# Mutational analysis of a minibinder against a ribonuclease P protein

The target is the ribonuclease P protein component from Scrofimicrobium canadense.

Target sequence: MLSRLNRMVDGQDFGRSMRCGVKCGNGLLTIAIAVPDEGAAISVSPLVGFTISKREIPLAVDRNRVKRRLRHLMRERLDRLPSGSKVVVLARSRASSASYTCLAKAVDELLGRAIEKLGDK

Starting binder sequence: DPESDLEELLDAREDAKEKMDDAAMEKLFAVAERILKEHPDLKDEVNEIVDAANDAMDKQFAEFLKAQ

Folding the sequences together gives this model.
Amino acid sequence: MLSRLNRMVDGQDFGRSMRCGVKCGNGLLTIAIAVPDEGAAISVSPLVGFTISKREIPLAVDRNRVKRRLRHLMRERLDRLPSGSKVVVLARSRASSASYTCLAKAVDELLGRAIEKLGDK
Amino acid sequence: DPESDLEELLDAREDAKEKMDDAAMEKLFAVAERILKEHPDLKDEVNEIVDAANDAMDKQFAEFLKAQ
């Protein structure tokens, strides 16, 4: 039950970000950001999750290597994320063969686009 | 042989879960890739073993975010 509750929180948060947030994608990644309604706790740390399709990337080694790289990239970019936000990074199949530099450029482009969309509201 | 290959992979998984660092994870991935190249029929077993190590890293990352 406890591990299911932990996974359900992560999994349900990922699903809501993909359904209800602003989304930006390119050939490597899709990034979705959902923010709470105004008046939410200002000092809440963002939540970041990663989704790697087993259909697109069938080997666990490849998925986990991509996920590890994306964890490192997002650690360095937490200051760009709104307080209380829930962020999902979805990796496309090409992400498994992309260089770290290409992944970093994709993350930066998509974060910039997603944050700009959030500011336009 | 497949049994000793899977035992080596399980050992690498436990080392990666203990150390939780990039070097131990890359070693686990290298063993897994070798086994899949030599024994593609073990894909499901290799995937299960490797995913269990990543679950530990996912938990570590979630704790890091909470501390921010």
């Amino acid at each position: 039950m406890l591990s299911r509750l932990n996974r359900m929180v992560d999994g349900q948060d990922f699903g809501r970000s993909m359904r209800c947030g602003v989304k930006c994608g390119n050939g490597l990644l899709t990034i979705a950001i959902a923010v709470p309604d105004e008046g939410a706790a200002i000092s809440v740390s963002p939540l970041v999750g990663f989704t790697i399709s087993k259909r697109e990337i069938p080997l666990a080694v490849d998925r986990n290597r991509v996920k590890r790289r994306l964890r490192h990239l997002m650690r360095e970019r937490l200051d760009r994320l709104p307080s209380g936000s829930k962020v999902v990074v979805l990796a496309r199949s090409r992400a498994s063969s992309a260089s770290y530099t290409c992944l970093a450029k994709a993350v930066d482009e998509l974060l910039g686009r997603a944050i700009e969309k959030l500011g336009d509201k | 042989d497949p049994e000793s290959d899977l035992e080596e992979l399980l050992d690498a998984r436990e080392d990666a879960k203990e150390k939780m660092d990039d070097a131990a994870m890359e070693k686990l991935f290298a063993v897994a890739e070798r086994i899949l190249k030599e024994h593609p029929d073990l894909k499901d077993e290799v995937n299960e073993i490797v995913d269990a190590a990543n679950d530990a890293m996912d938990k570590q990352f979630a704790e890091f975010l909470k501390a921010q």

Every structure and effect reported here rests on computational prediction, not measurement.

## V50Q

Binder V50, in helix 3, rests against target A60 and V61. Once V50Q is in place, the binder is predicted to hold the target about as tightly as before. The glutamine keeps the A60 contact and hydrogen-bonds to target N64, but the binder sits in a different pose. The new bond may simply offset the lost V61 contact. The starting design remains the current lead.

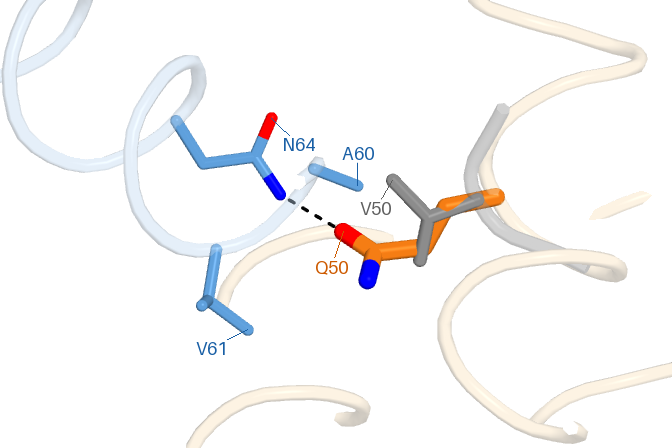
V50Q near target A60, V61 and N64, with the earlier binder superposed on the new pose (old side chain gray, new side chain orange, target residues blue). Only one of the repeated predictions is pictured each time, with dashes for its possible hydrogen bonds; the text follows the consensus of the predictions, so the two can differ.

## F61W

Binder F61, in helix 3, lies among target V48, F50, R71 and R75. The F61W variant's predicted affinity increases, and it becomes the current lead. Tryptophan retains these partners, reaches target M74 and hydrogen-bonds to the V48 backbone. Its larger ring and its NH donor, which phenylalanine lacks, probably outweigh losses elsewhere, including the salt bridge from binder E26 to target R68.

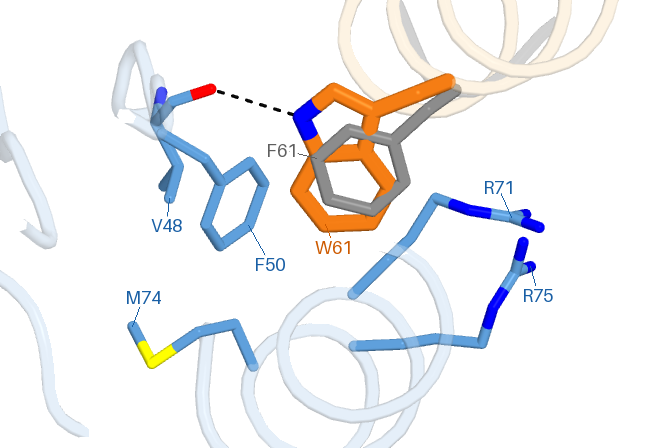
F61W among target V48, F50, R71, M74 and R75.

## K43A

Binder K43, in helix 3, leans on target L59. K43A is flagged in the prediction as probably binding more loosely than the current lead, and is dropped. Alanine makes no lasting contact with the target, which suggests that the long hydrocarbon stem of lysine usefully covers the leucine.

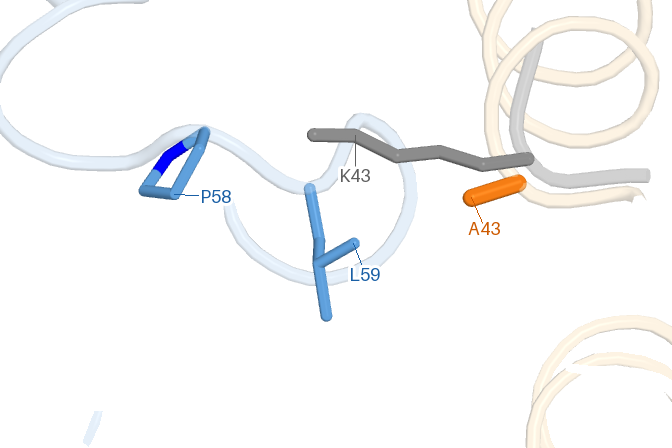
K43A beside target P58 and L59.

## M57L

Binder M57, in helix 3, lies against target R71. The computed binding outlook for M57L is likely negative, so methionine stays. Leucine only grazes target N64, R68 and R71, and binder N54 loses its contact with N64. A branched aliphatic side chain may fit this space less well than the flexible methionine.

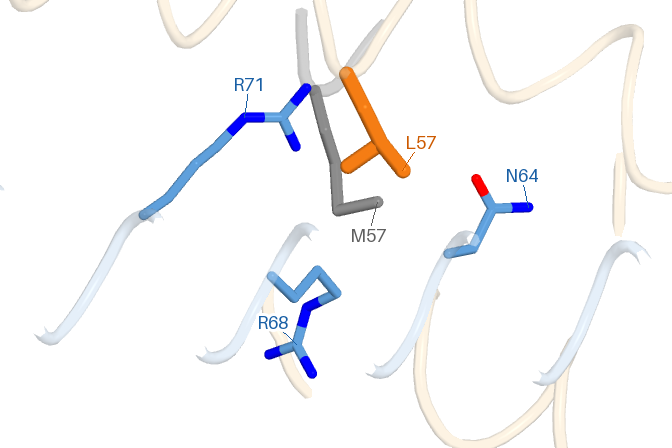
M57L with target N64, R68 and R71.

## E26Q, A32S and D51P

In binder helix 2, E26 brushes target R65 and A32 contacts target V61. In helix 3, D51 forms a salt bridge with target R63. Predicted affinity for the combination of E26Q, A32S and D51P is severely compromised, and the current lead stands. The binder cannot be placed reliably, so its new contacts are unknown. Proline removes a charge and could distort helix 3, but its effect cannot be separated from those of the other mutations.

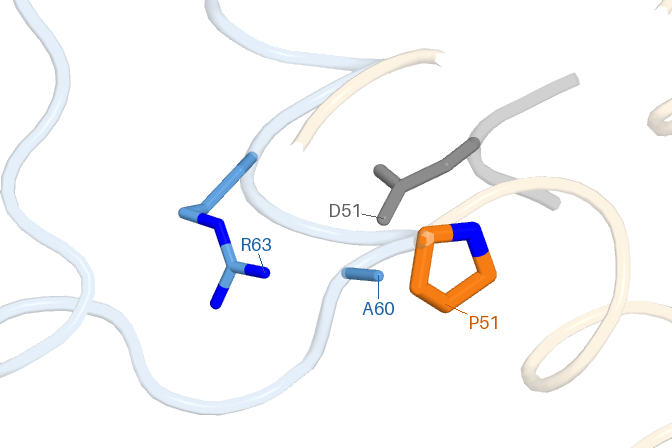
D51P with target A60 and R63.

## F29E

Binder F29, in helix 2, sits against target V61, N64 and R65. The modeled complex suggests that F29E tightens binding greatly, and this design, which also carries F61W, becomes the current lead.

Glutamate still contacts V61 and R65 and adds salt bridges to target R65 and R68. Binder E26 also regains its bridge to R68, while binder D22 loses its own. This arginine-rich patch probably favors a side chain that offers a negative charge while preserving some of the ring's packing.

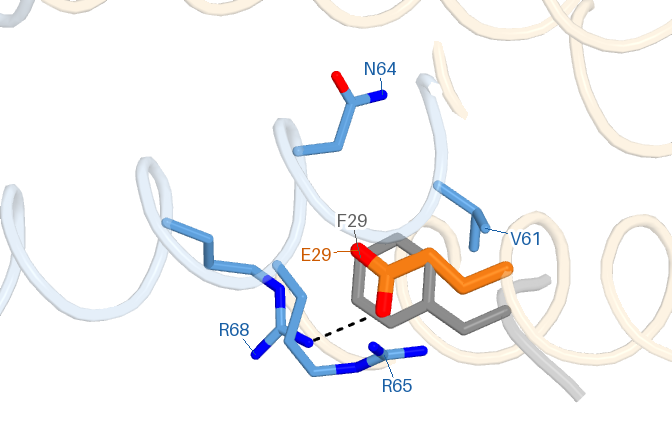
F29E with target V61, N64, R65 and R68.

## F64W

Binder F64, near the end of helix 3, contacts target R75 and L78. With F64W introduced, the binder is expected to bind much as before, and the current lead is retained. Tryptophan touches the same residues, while binder D22 loses a hydrogen bond to target H72. Unlike at position 61, the larger ring finds no additional partner, which may explain the result.

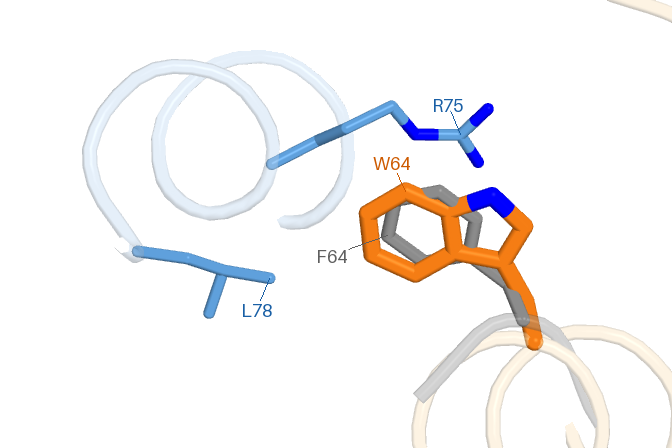
F64W beside target R75 and L78.

## L65Y

Binder L65, in helix 3, nestles among target L47, V48 and L78, and its backbone hydrogen-bonds to target S45. The L65Y variant's predicted affinity decreases sharply, so leucine is kept. Tyrosine leaves this hydrophobic cluster and makes only glancing contact with target V9. Helix 2 also loses contacts, including the bridge from binder E26 to target R68. The longer, polar-tipped ring probably fits the leucine's site poorly and shifts the binder.

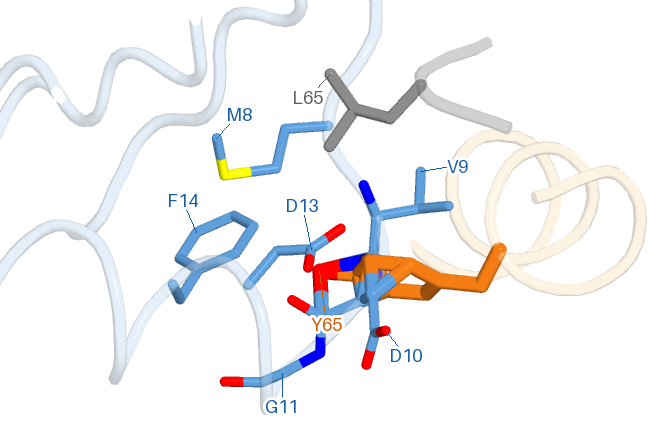
L65Y near target M8, V9, D10 and F14, with the earlier binder superposed on the new pose.

## M20P, M57F and F64W

Binder M20 lies in a loop with no persistent target contact. In helix 3, M57 now only skims target R71, and F64 contacts target R75 and L78. The design combining M20P, M57F and F64W is flagged as probably indistinguishable from the current lead in predicted binding, and is not kept.

Binder F57 lies against target K67, R68 and R71, with a hydrogen bond from its backbone to R71. W64 keeps the same partners, and P20 stays off the interface. The added contacts bring no evident net gain, although opposing effects could be canceling.

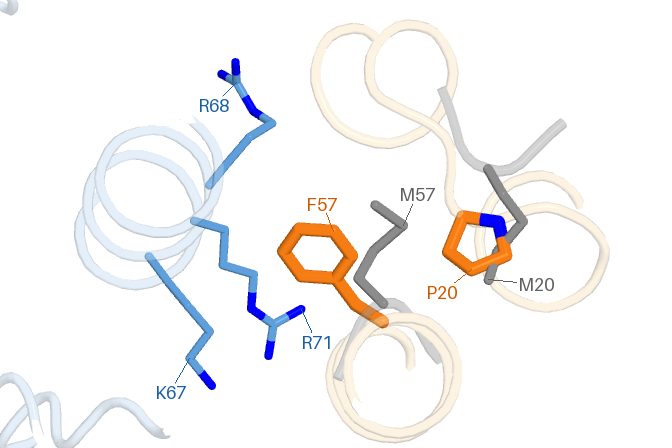
M57F and M20P, shown with target K67, R68 and R71.

## A32R

Binder A32, in helix 2, touches target V61. The predicted binding outlook for A32R is strongly negative, and alanine is retained. No dependable bound arrangement emerges, so contacts cannot explain the result. A plausible inference is that the space beside V61 accommodates a methyl group but not a long, charged side chain.

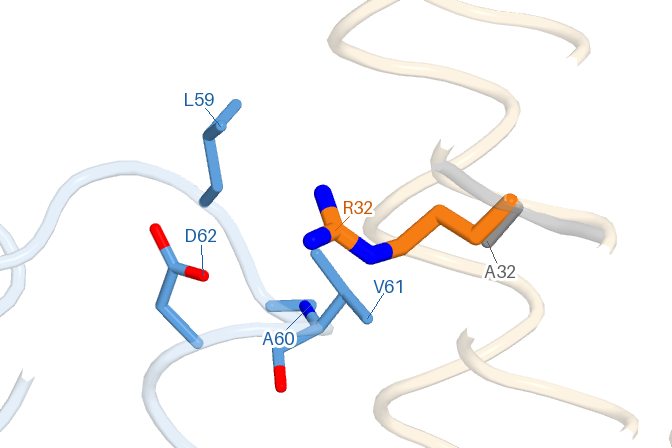
A32R near target L59, A60, V61 and D62, with the variant superposed on the earlier design's pose.

## E26D, V50A and D51E

Binder E26, in helix 2, lies along target R68 and pairs with its charge. In helix 3, V50 touches target A60 and D51 bridges to target R63. Computed affinity with E26D, V50A and D51E together is compromised, and none is carried forward.

Both salt bridges survive, and the backbone of binder A50 hydrogen-bonds to target N64. However, D26 no longer lies along R68, A50 gives up the A60 contact, and binder E33 loses touch with target V61. Reduced packing may be the cause, but no single mutation can be blamed.

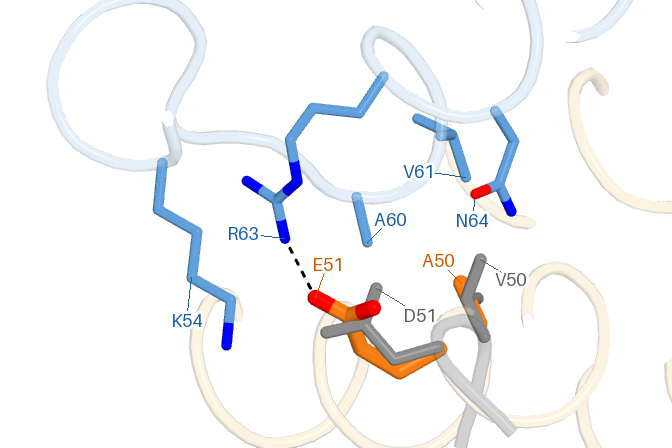
D51E and V50A with target K54, A60, V61, R63 and N64.

## E33R, M57F and F64W

Binder E33, in helix 2, contacts target V61 and bridges to target R65, but also lies near the like charge of target D62. In helix 3, M57 skims target R71 and F64 contacts target R75 and L78. The modeled complex suggests that E33R, M57F and F64W together tighten binding, and all three enter the current lead.

Binder R33 keeps the V61 contact and pairs with D62, although it now has a like-charged neighbor in R65. F57 rests on target N64, and W64 retains R75 and L78. Elsewhere, binder D51 gains a bridge to target K54, and binder D58 loses one to R71. M57F and F64W give no gain alongside M20P, so the charge reversal is the likeliest contributor, though it is not tested alone.

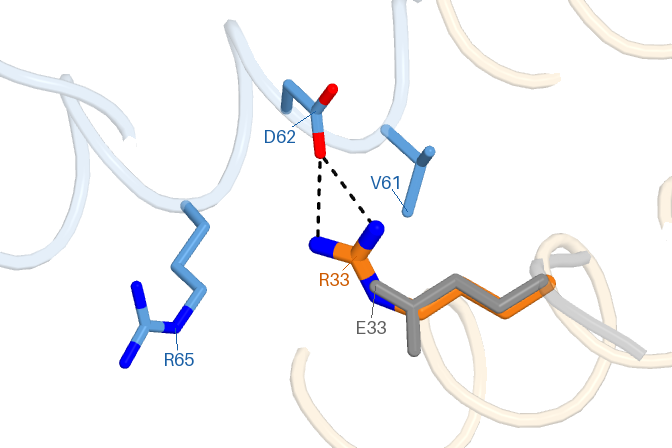
E33R with target V61, D62 and R65.

## D51I

Binder D51, in helix 3, forms salt bridges with target K54 and R63. Once D51I is made, the binder is predicted to hold the target more loosely, so aspartate stays. Isoleucine contacts target A60 but can form neither bridge, and binder M25, E26 and E29 each lose some packing. The nonpolar contact apparently does not replace charge pairing at this site.

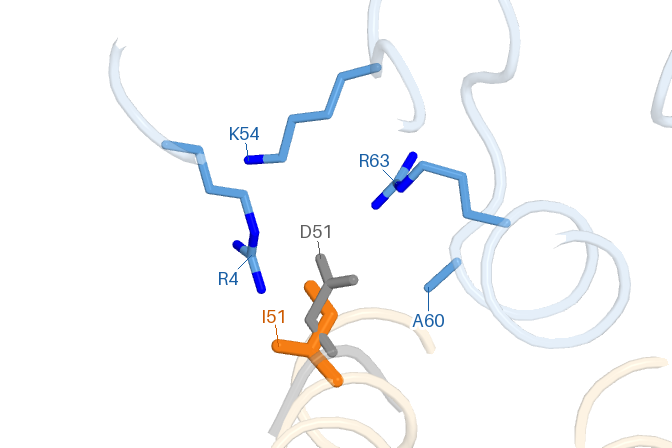
D51I with target R4, K54, A60 and R63.

## D22F, E26I and N47K

In binder helix 2, D22 lightly touches target R68, while E26 lies against it and forms a salt bridge. In helix 3, N47 hydrogen-bonds to the backbone of target P58 and A60. With D22F, E26I and N47K combined, predicted affinity decreases steeply, and the current lead is unchanged. The position of the binder is too uncertain to assign contacts. Removing acids near R68 and replacing a backbone-binding amide with a positive charge could both hurt on this basic surface, but their shares are unresolved.

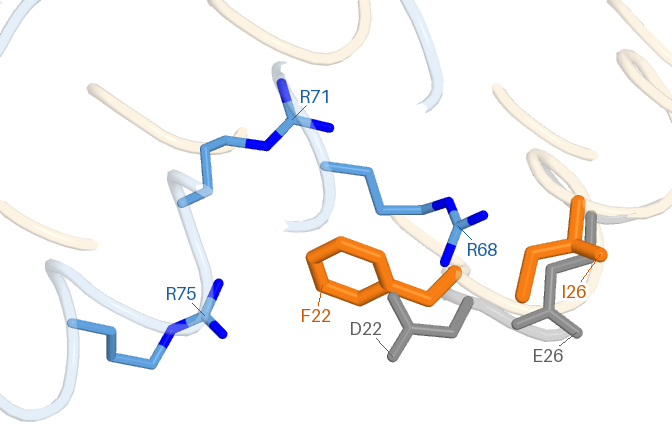
D22F and E26I near target R68, R71 and R75, with the variant superposed on the earlier design's pose.

## E29Y, R33H and F57Q

In binder helix 2, E29 contacts target V61, N64 and R65 and bridges to R68, while R33 touches target V61 and pairs with D62. In helix 3, F57 rests on target N64. The design with E29Y, R33H and F57Q is flagged in the prediction as probably far looser than the current lead, and is set aside.

Binder Y29 and Q57 hydrogen-bond to N64, and H33 to D62. The salt bridges from positions 29 and 33 disappear, as does the one from binder E26 to R68. Hydrogen bonds seem a poor exchange for these charge pairs, although the individual mutations are not isolated.

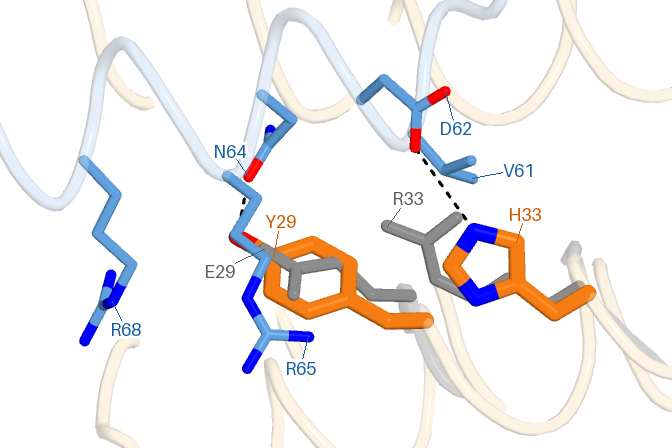
E29Y and R33H with target V61, D62, N64, R65 and R68.

## R33K

Binder R33, in helix 2, touches target V61 and bridges to target D62, close to target R65. The modeled binding outlook for R33K is likely negative, and arginine is kept. Lysine preserves the V61 contact but not the bridge, and binder N54 loses a hydrogen bond to the backbone of target A60. Positive charge alone appears insufficient, perhaps because pairing with D62 needs the reach and geometry of the guanidinium group.

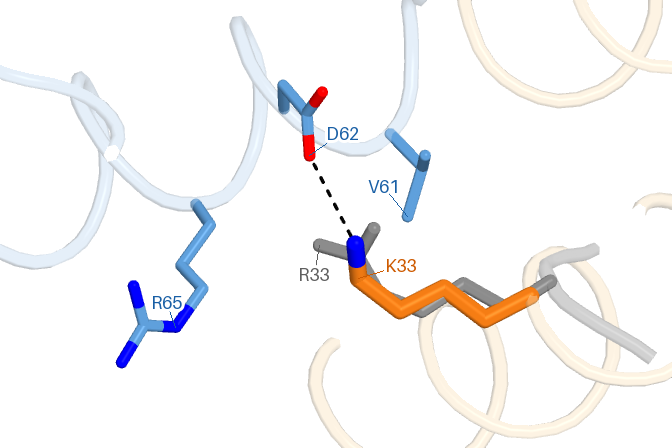
R33K with target V61, D62 and R65.

## F29E, E33R, M57F, F61W and F64W combined

The best design overall carries F29E, E33R, M57F, F61W and F64W. It is predicted to bind far more tightly than the starting binder, and its interface is modeled with confidence.

Final binder sequence: DPESDLEELLDAREDAKEKMDDAAMEKLEAVARRILKEHPDLKDEVNEIVDAANDAFDKQWAEWLKAQ

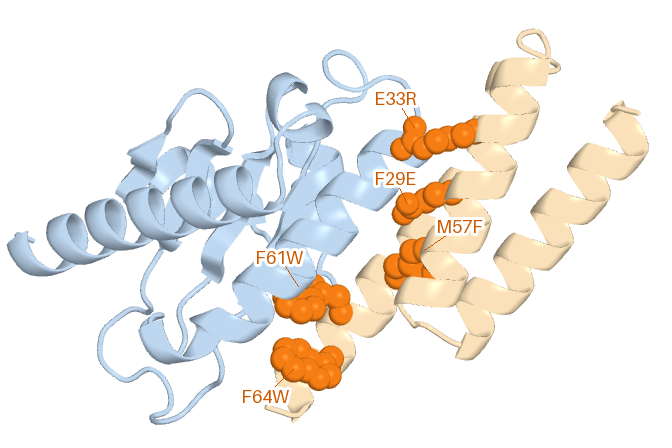
The whole final complex, with the target in pale blue, the binder in pale orange and side chains that differ from the start as orange spheres.

The predictions favor acidic side chains facing the target's basic residues. Binder E26 and E29 pair with target R68, binder D51 with target K54 and R63, and binder D58 with target K67. Single mutations support this preference at positions 29 and 51. Position 33 is the exception, where arginine appears to suit the nearby target D62 better than lysine does.

Toward the end of helix 3, they favor tryptophan at binder position 61, which combines broad packing with a hydrogen bond to the backbone of target V48, and leucine at 65 against target L47, V48 and L78. Position 64 accepts phenylalanine or tryptophan, and 57 appears to accept methionine or phenylalanine. Around target P58 to V61, the favored design keeps a small residue at binder position 32, a long side chain at 43 and a backbone-binding asparagine at 47, although N47 is never changed alone.

The predictions disfavor arginine at binder position 32 and tyrosine at 65 most strongly among the single mutations, and also alanine at 43, isoleucine at 51 and leucine at 57. The combined mutations warn more tentatively against proline within helix 3 and against giving up the salt bridges made by helix 2.